# A nanobody against an ant MADF domain-containing protein

The target was a MADF domain-containing protein from ants (Formicidae), possibly a single domain of it. The site was a helical surface of mixed hydrophobic and polar residues, with adjoining loops.

Target sequence: MFYKEDEDGNLLDDISESKELDKEIISIVRANRFLYNKNEKLYSNTQMKRLAWTTIGENLSKKKTGVEVEHRFAQLRQRFVKERKKVIQSQGRSGAGASHQIYTPQWDLYNDLMFLADTIKHRK

Starting nanobody: EVQLVESGGGLVQAGESLRLSCAASGSTSSIYNMGWYRQPPGKQREGVAAIIFGVFKKYAESVKGRFAISKANAKNTVYLQMNSLRPEDTAVYYCKVEDEDGDYWGQGTQVTVSS

Predicted complex (target, then binder):
């Protein structure tokens, strides 16, 4: 959970715009499996992936370069991997006791990124 | 390999609407662009509308505001809603998909708009 001091609308608008831009990126990547799923034929095609990232950046509601979009998605994926690991680890804690708590992510974008779950390997 | 089946063409009066559809089948998991081209009588084939990387809709200037492209994501089917048709929209309309293996074209469907 983030705490922040409000200034007359500016910071909240920037955060809200950034979150909405992240949702745009996530939605587009979800539609293009080769950008995240190593089992897709195009996953190893560096030229096609670069073209896709560039095309995404040109068509966002706030334009970005392909490098910026790719980097931002990598950050989102990295955070999702960390949050997903916490969920998975909390589910494996079975004991003789009557209760244990399942970790529930508090990150707004966690569910938007659930399409990545099958592509992520966790250490055994 | 991808097979394309187009439908929805025909003869209509100016001002009326038609909806074209194109269903892709076969090895469709690596299709990344789908769209529509047309070839008017005696002219070169020209782009009409496309969905780029599954999400970005692009249109020729001559059809903006009148035509709408859409896609059924789970079915690899693309649609072209053609409203306010004009005689100059008369053409053979072709579905095109861009796939990892190359480009695939439908056989075309005739759209004829009479005044």
């Amino acid at each position: 959970m983030f705490y922040k001091e409000d200034e007359d609308g500016n910071l909240l608008d920037d955060i809200s715009e950034s979150k909405e831009l992240d949702k745009e990126i996530i939605s587009i990547v979800r539609a293009n499996r080769f950008l995240y799923n190593k089992n897709e034929k195009l996953y190893s095609n560096t030229q096609m992936k670069r073209l896709a990232w560039t095309t995404i950046g040109e068509n966002l509601s706030k334009k970005k370069t392909g490098v910026e979009v790719e980097h931002r998605f990598a950050q989102l994926r990295q955070r999702f991997v960390k949050e997903r690991k916490k969920v998975i680890q909390s589910q494996g804690r079975s004991g003789a006791g009557a209760s244990h708590q399942i970790y529930t992510p508090q990150w707004d974008l966690y569910n938007d990124l659930m399409f990545l779950a099958d592509t992520i390997k966790h250490r055994k | 390999e991808v097979q394309l089946v187009e439908s929805g063409g025909g003869l209509v009066q100016a001002g009326e609407s038609l909806r074209l559809s194109c269903a892709a089948s076969g090895s469709t998991s690596s299709i990344y662009n789908m769209g529509w081209y047309r070839q008017p009588p005696g002219k070169q084939r020209e782009g009409v509308a496309a969905i780029i990387f599954g999400v970005f809709k692009k249109y020729a200037e001559s059809v903006k505001g009148r035509f709408a492209i859409s896609k059924a994501n789970a079915k690899n089917t693309v649609y072209l809603q053609m409203n306010s048709l004009r005689p100059e929209d008369t053409a053979v309309y072709y579905c095109k998909v861009e796939d990892e293996d190359g480009d695939y074209w439908g056989q075309g469907t005739q759209v004829t708009v009479s005044s």

Numbering runs sequentially along each chain rather than following an antibody scheme. All structures and binding outcomes were computed, and none was tested experimentally.

## CDR2 and the helical surface

The first trial changed the binder's phenylalanine 53 to alanine. Phe53 lay against target Asn32, Phe34, Met48, Leu51, Ala52 and Thr55, with a backbone hydrogen bond to Asn32. The variant was predicted to bind less tightly than the starting design. It had no reliable pose, probably because a methyl group could not fill the ring's space.

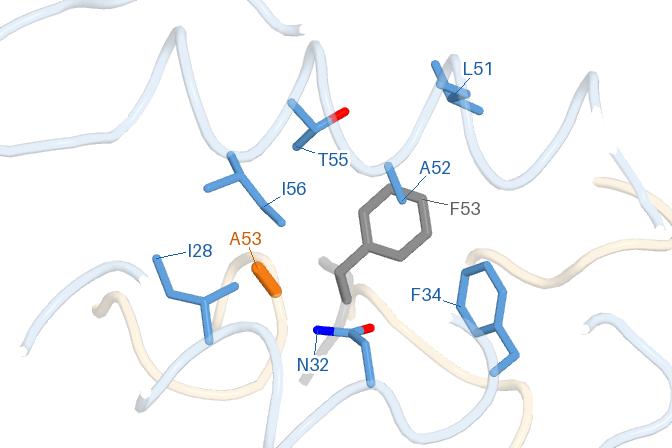
Phenylalanine 53 to alanine, with the old side chain gray, the new one orange, and target residues including Phe34, Leu51 and Ala52 blue. Here and below, any dashes link polar atoms that lie close in one sampled model; the description keeps to bonds found in a majority of the models.

Next came phenylalanine 56 to tryptophan, replacing a ring that touched target Ile28, Thr55, Ile56 and Asn59. Predicted binding got worse. No dependable placement emerged, suggesting that the indole was too bulky.

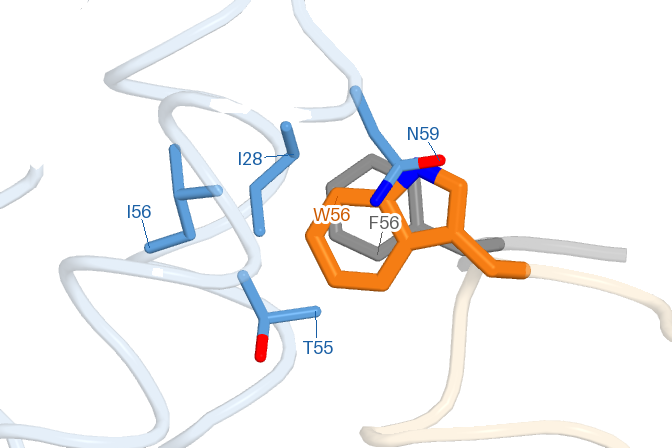
Phenylalanine 56 to tryptophan, beside target Ile28, Thr55, Ile56 and Asn59.

Phenylalanine 53 to tyrosine was paired with glutamate 100 to tyrosine, at a CDR3 position resting on target Lys41 and Leu42. The modelled interface was less stable, and its geometry uncertain. Burying a hydroxyl at 53 could have been costly, but either substitution might have been responsible.

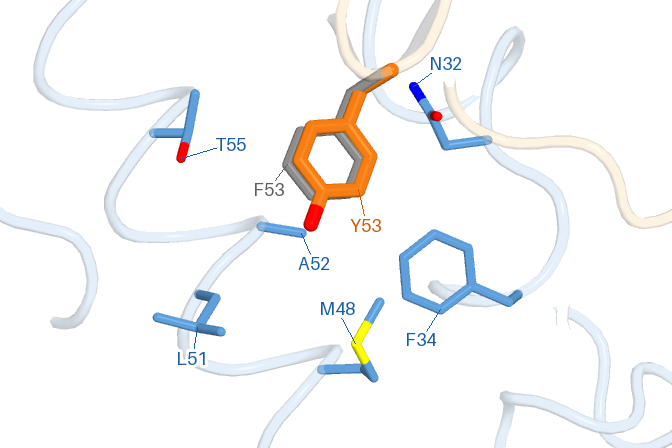
Phenylalanine 53 to tyrosine, near target Asn32, Phe34 and Met48.

Phenylalanine 56 to histidine put a smaller, more polar ring beside target Ile28 and Ile56. This variant was expected to bind about as tightly as the current lead, still the starting design, and was not kept. The pose shifted, leaving His56 on target Thr55 and Asn59 only. Binder Lys58 lost its hydrogen bond to Asn59, and binder Glu100 approached the like-charged target Glu40. New packing of binder Tyr32 on target Leu42, and binder Val55 on Asn59, may have compensated.

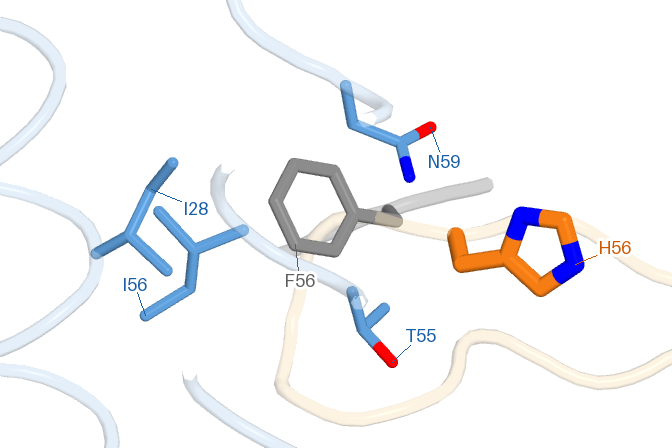
Phenylalanine 56 to histidine, with target Ile28, Thr55, Ile56 and Asn59.

## CDR1 alongside CDR2

Serine 29 to tyrosine, at a position grazing target Glu40, accompanied phenylalanine 53 to tryptophan on the helical surface. With this pair, computed binding worsened. The pose was unresolved, perhaps through crowding at 53, although neither change was isolated.

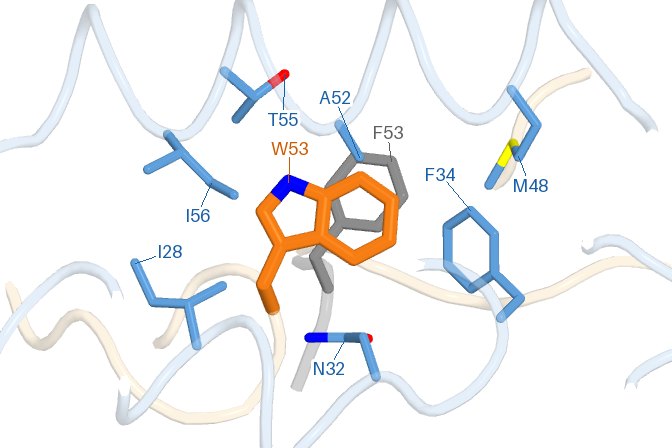
Phenylalanine 53 to tryptophan, among target Phe34, Met48 and Ala52.

The same positions then received serine 29 to aspartate and phenylalanine 53 to arginine. The interface was predicted to be less stable. No convincing pose formed, plausibly because arginine brought a charge among hydrophobic side chains.

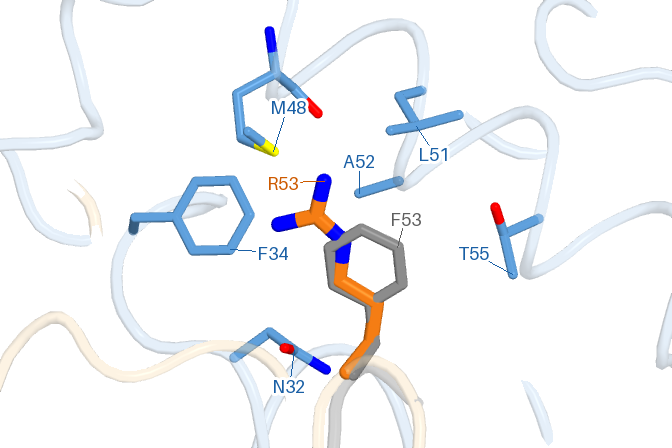
Phenylalanine 53 to arginine, overlaid on the earlier pose near target Phe34, Met48 and Leu51.

Phenylalanine 53 to tryptophan and phenylalanine 56 to leucine replaced both rings touching target Thr55. The variant was expected to bind less tightly than the current lead. Its contacts were uncertain, and because tryptophan came with it, leucine could not be judged separately.

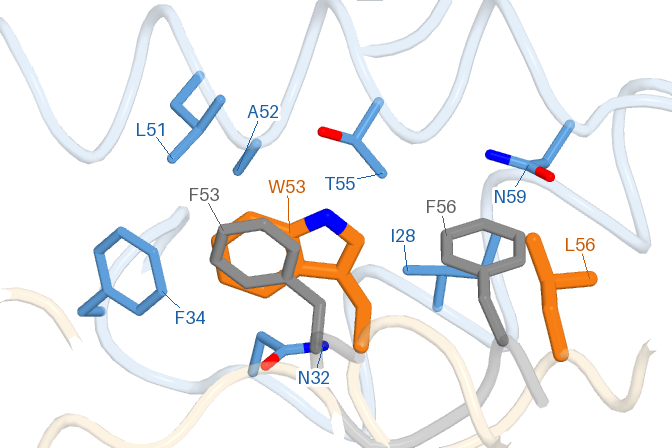
Phenylalanine 53 to tryptophan and phenylalanine 56 to leucine, with target Ile28, Phe34 and Thr55.

Isoleucine 52 to valine trimmed a side chain that only brushed target Thr55. Predicted binding stayed about where it was, and the lead was unchanged. Val52 still brushed Thr55, and binder Tyr32 gained contact with target Leu42. The missing methyl group had apparently contributed little.

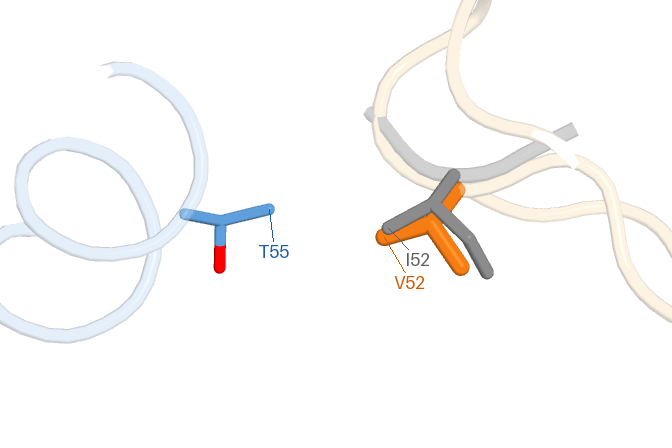
Isoleucine 52 to valine, beside target Thr55.

Serine 30 to isoleucine came with tyrosine 32 to leucine. The serine had skimmed target Leu42, while the tyrosine leaned on target Met48. The computed interface was less stable, with no well-defined pose. Losing a ring against methionine may have mattered, as may the added bulk at 30.

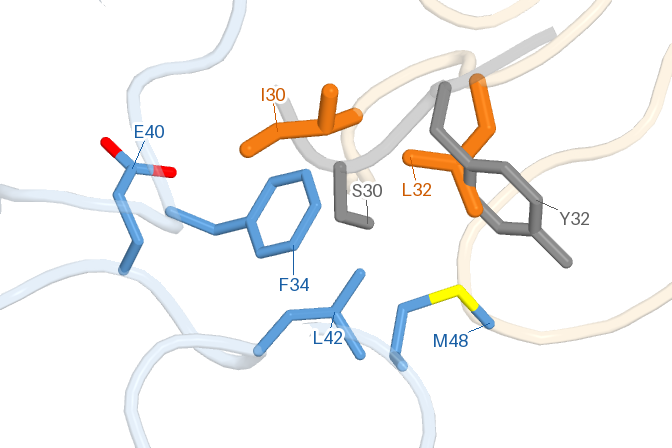
Tyrosine 32 to leucine and serine 30 to isoleucine, near target Leu42 and Met48.

Isoleucine 52 to threonine and phenylalanine 53 to isoleucine altered neighbors beside target Thr55. Here modelled binding got worse. The binder could not be placed reliably, possibly because a branched chain substituted poorly for the flat ring, though threonine could also have contributed.

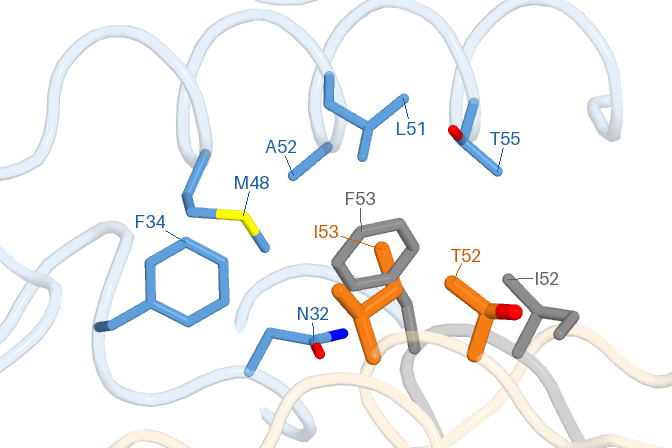
Phenylalanine 53 to isoleucine and isoleucine 52 to threonine, with target Phe34, Leu51 and Thr55.

## Around the target's Lys41 loop

Aspartate 101 to threonine removed a CDR3 charge that scarcely reached target Lys41. The predicted interface was about as stable as before, and the substitution was not retained. Thr101 made no persistent contact, suggesting a peripheral position.

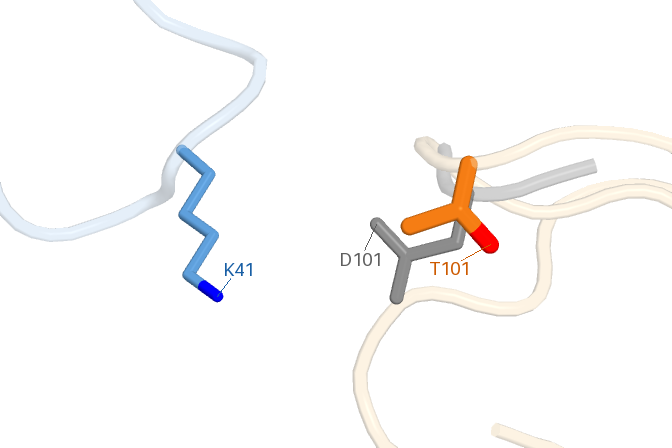
Aspartate 101 to threonine, near target Lys41.

Serine 29 to aspartate was combined with isoleucine 52 to leucine. The old residues had only grazed target Glu40 and Thr55, respectively. This variant was predicted to bind more tightly and became the current lead. Asp29 settled against target Lys41, and Leu52 against Thr55. Charge attraction and leucine's different branching could each have helped, but their contributions were not separated.

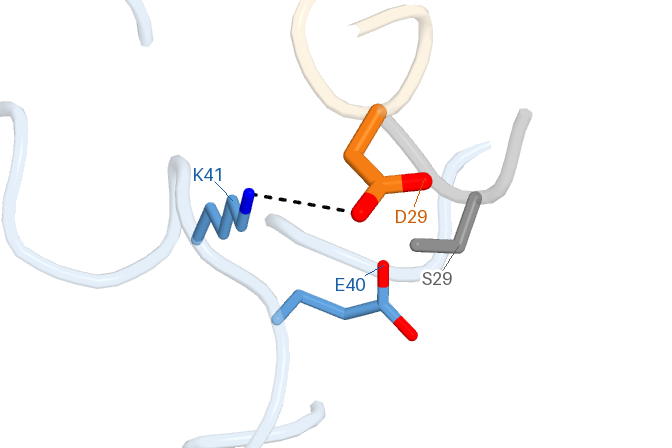
Serine 29 to aspartate, beside target Glu40 and Lys41.

## Opposite the target's Asn59

Lysine 58 to glutamate reversed the charge of a binder residue hydrogen-bonded to target Asn59. Predicted binding got far worse, and no trustworthy pose remained. Glutamate could not donate that bond, and its charge may also have been unsuitable.

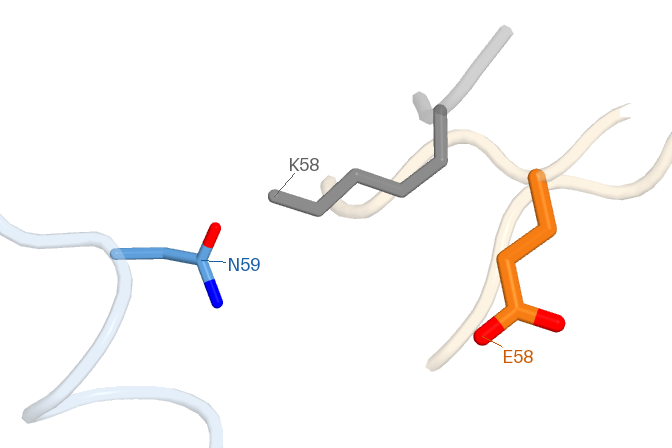
Lysine 58 to glutamate, opposite target Asn59.

Lysine 58 to serine offered Asn59 a short, neutral partner instead. The modelled interface was much less stable, with no settled pose. Added negative charge therefore could not explain both results, and lysine's length or positive charge probably mattered.

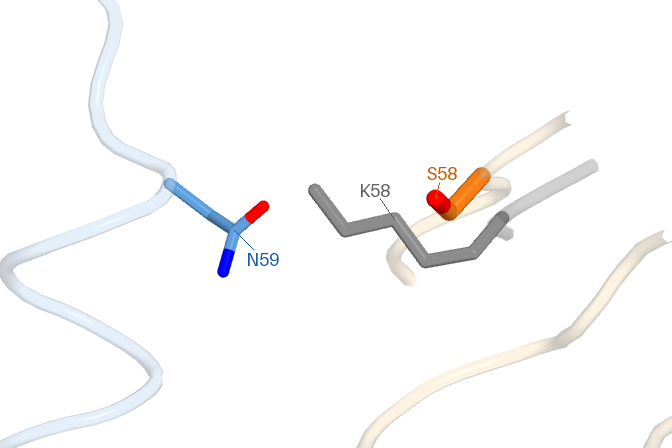
Lysine 58 to serine, opposite target Asn59.

Lysine 58 to serine was then joined by leucine 52 to isoleucine, restoring the original residue beside target Thr55. The variant was expected to bind far less tightly than the current lead. Its placement was again uncertain, so isoleucine apparently could not offset the loss of lysine.

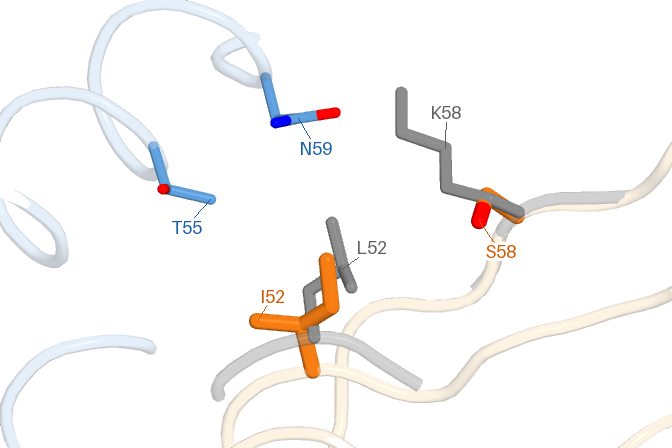
Lysine 58 to serine and leucine 52 to isoleucine, overlaid on the earlier pose by target Thr55 and Asn59.

## The CDR2 tip and its neighbors

Phenylalanine 53 to valine replaced a ring that, in the current lead, touched target Phe34, Leu51, Ala52 and Thr55. Computed binding became much worse. No clear pose survived, implying that hydrophobicity without the ring's size and shape was insufficient.

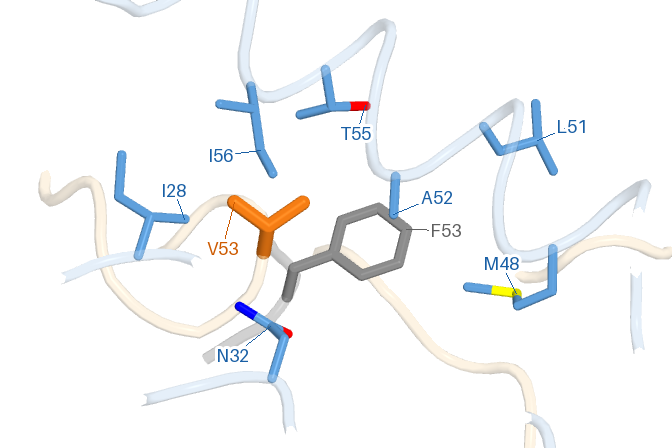
Phenylalanine 53 to valine, among target Leu51, Ala52 and Thr55.

Asparagine 33 to threonine came with valine 55 to phenylalanine. The asparagine had no lasting target contact, while the valine rested on target Ile28. The predicted interface was less stable, and its contacts indeterminate. A ring at 55 may have been too large, or threonine may have disturbed CDR1.

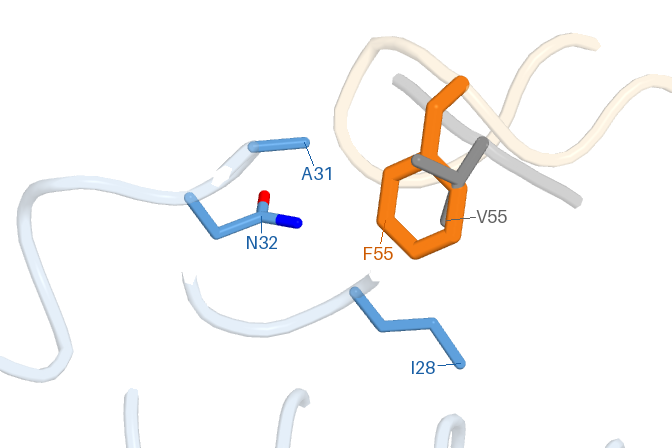
Valine 55 to phenylalanine, near target Ile28, Ala31 and Asn32.

Phenylalanine 56 to isoleucine exchanged the ring on target Ile28, Thr55, Ile56 and Asn59 for a branched chain. Taken alone, this substitution was predicted to tighten binding greatly, and the variant became the current lead. Isoleucine kept the same partners, while binder Tyr32, Phe53 and Val55 gained packing on target Leu51, Asn32 and Ala31, respectively. The compact side chain probably let its neighbors sit closer. Binder Ser30 lost contact with target Leu42, and binder Lys58 lost its bond to Asn59, so that bond alone did not explain lysine's earlier importance.

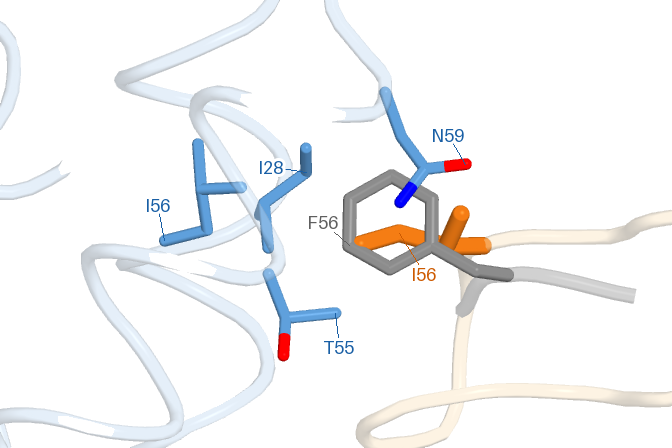
Phenylalanine 56 to isoleucine, against target Ile28, Thr55, Ile56 and Asn59.

Asparagine 33 to serine and glycine 54 to glutamine changed two binder residues without consistent target contacts. Predicted binding got better, and both were kept. Ser33 still made no lasting contact, Gln54 only brushed target Ala31 and Asn32, and binder Glu100 lost its packing on target Leu42. These contacts did not explain the gain.

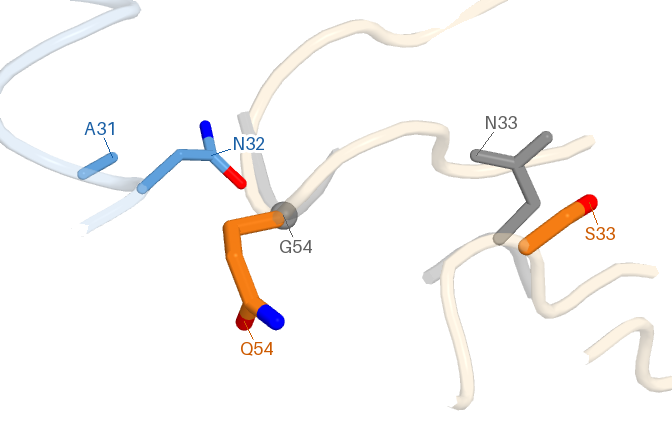
Glycine 54 to glutamine and asparagine 33 to serine, with target Ala31 and Asn32.

## The whole interface

That variant was the best overall, with predicted binding far better than at the start. It carried Asp29, Ser33, Leu52, Gln54 and Ile56.

Final nanobody: EVQLVESGGGLVQAGESLRLSCAASGSTDSIYSMGWYRQPPGKQREGVAAILFQVIKKYAESVKGRFAISKANAKNTVYLQMNSLRPEDTAVYYCKVEDEDGDYWGQGTQVTVSS

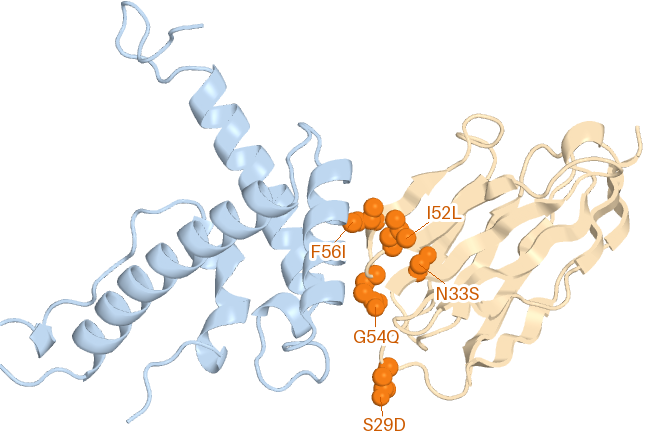
The final complex, with the target pale blue, the binder pale orange, and side chains differing from the start as orange spheres.

The predictions favored a closely fitted hydrophobic CDR2 on the target's helices. Binder position 53 called for phenylalanine, since every variant replacing it fared worse, although only alanine and valine were tested alone. Position 56 did best with isoleucine, supported by Leu52 on target Thr55, Val55 on target Ile28 and Ala31, and CDR1's Tyr32 on target Met48 and Leu51.

Around that core, the predictions favored complementary polar groups. In the final model, binder Asp29 formed a salt bridge with target Lys41, and binder Glu100 hydrogen-bonded to target Asn45. The clearest binder changes to avoid were shrinking Phe53, placing tryptophan at 56, and exchanging Lys58 for glutamate or serine.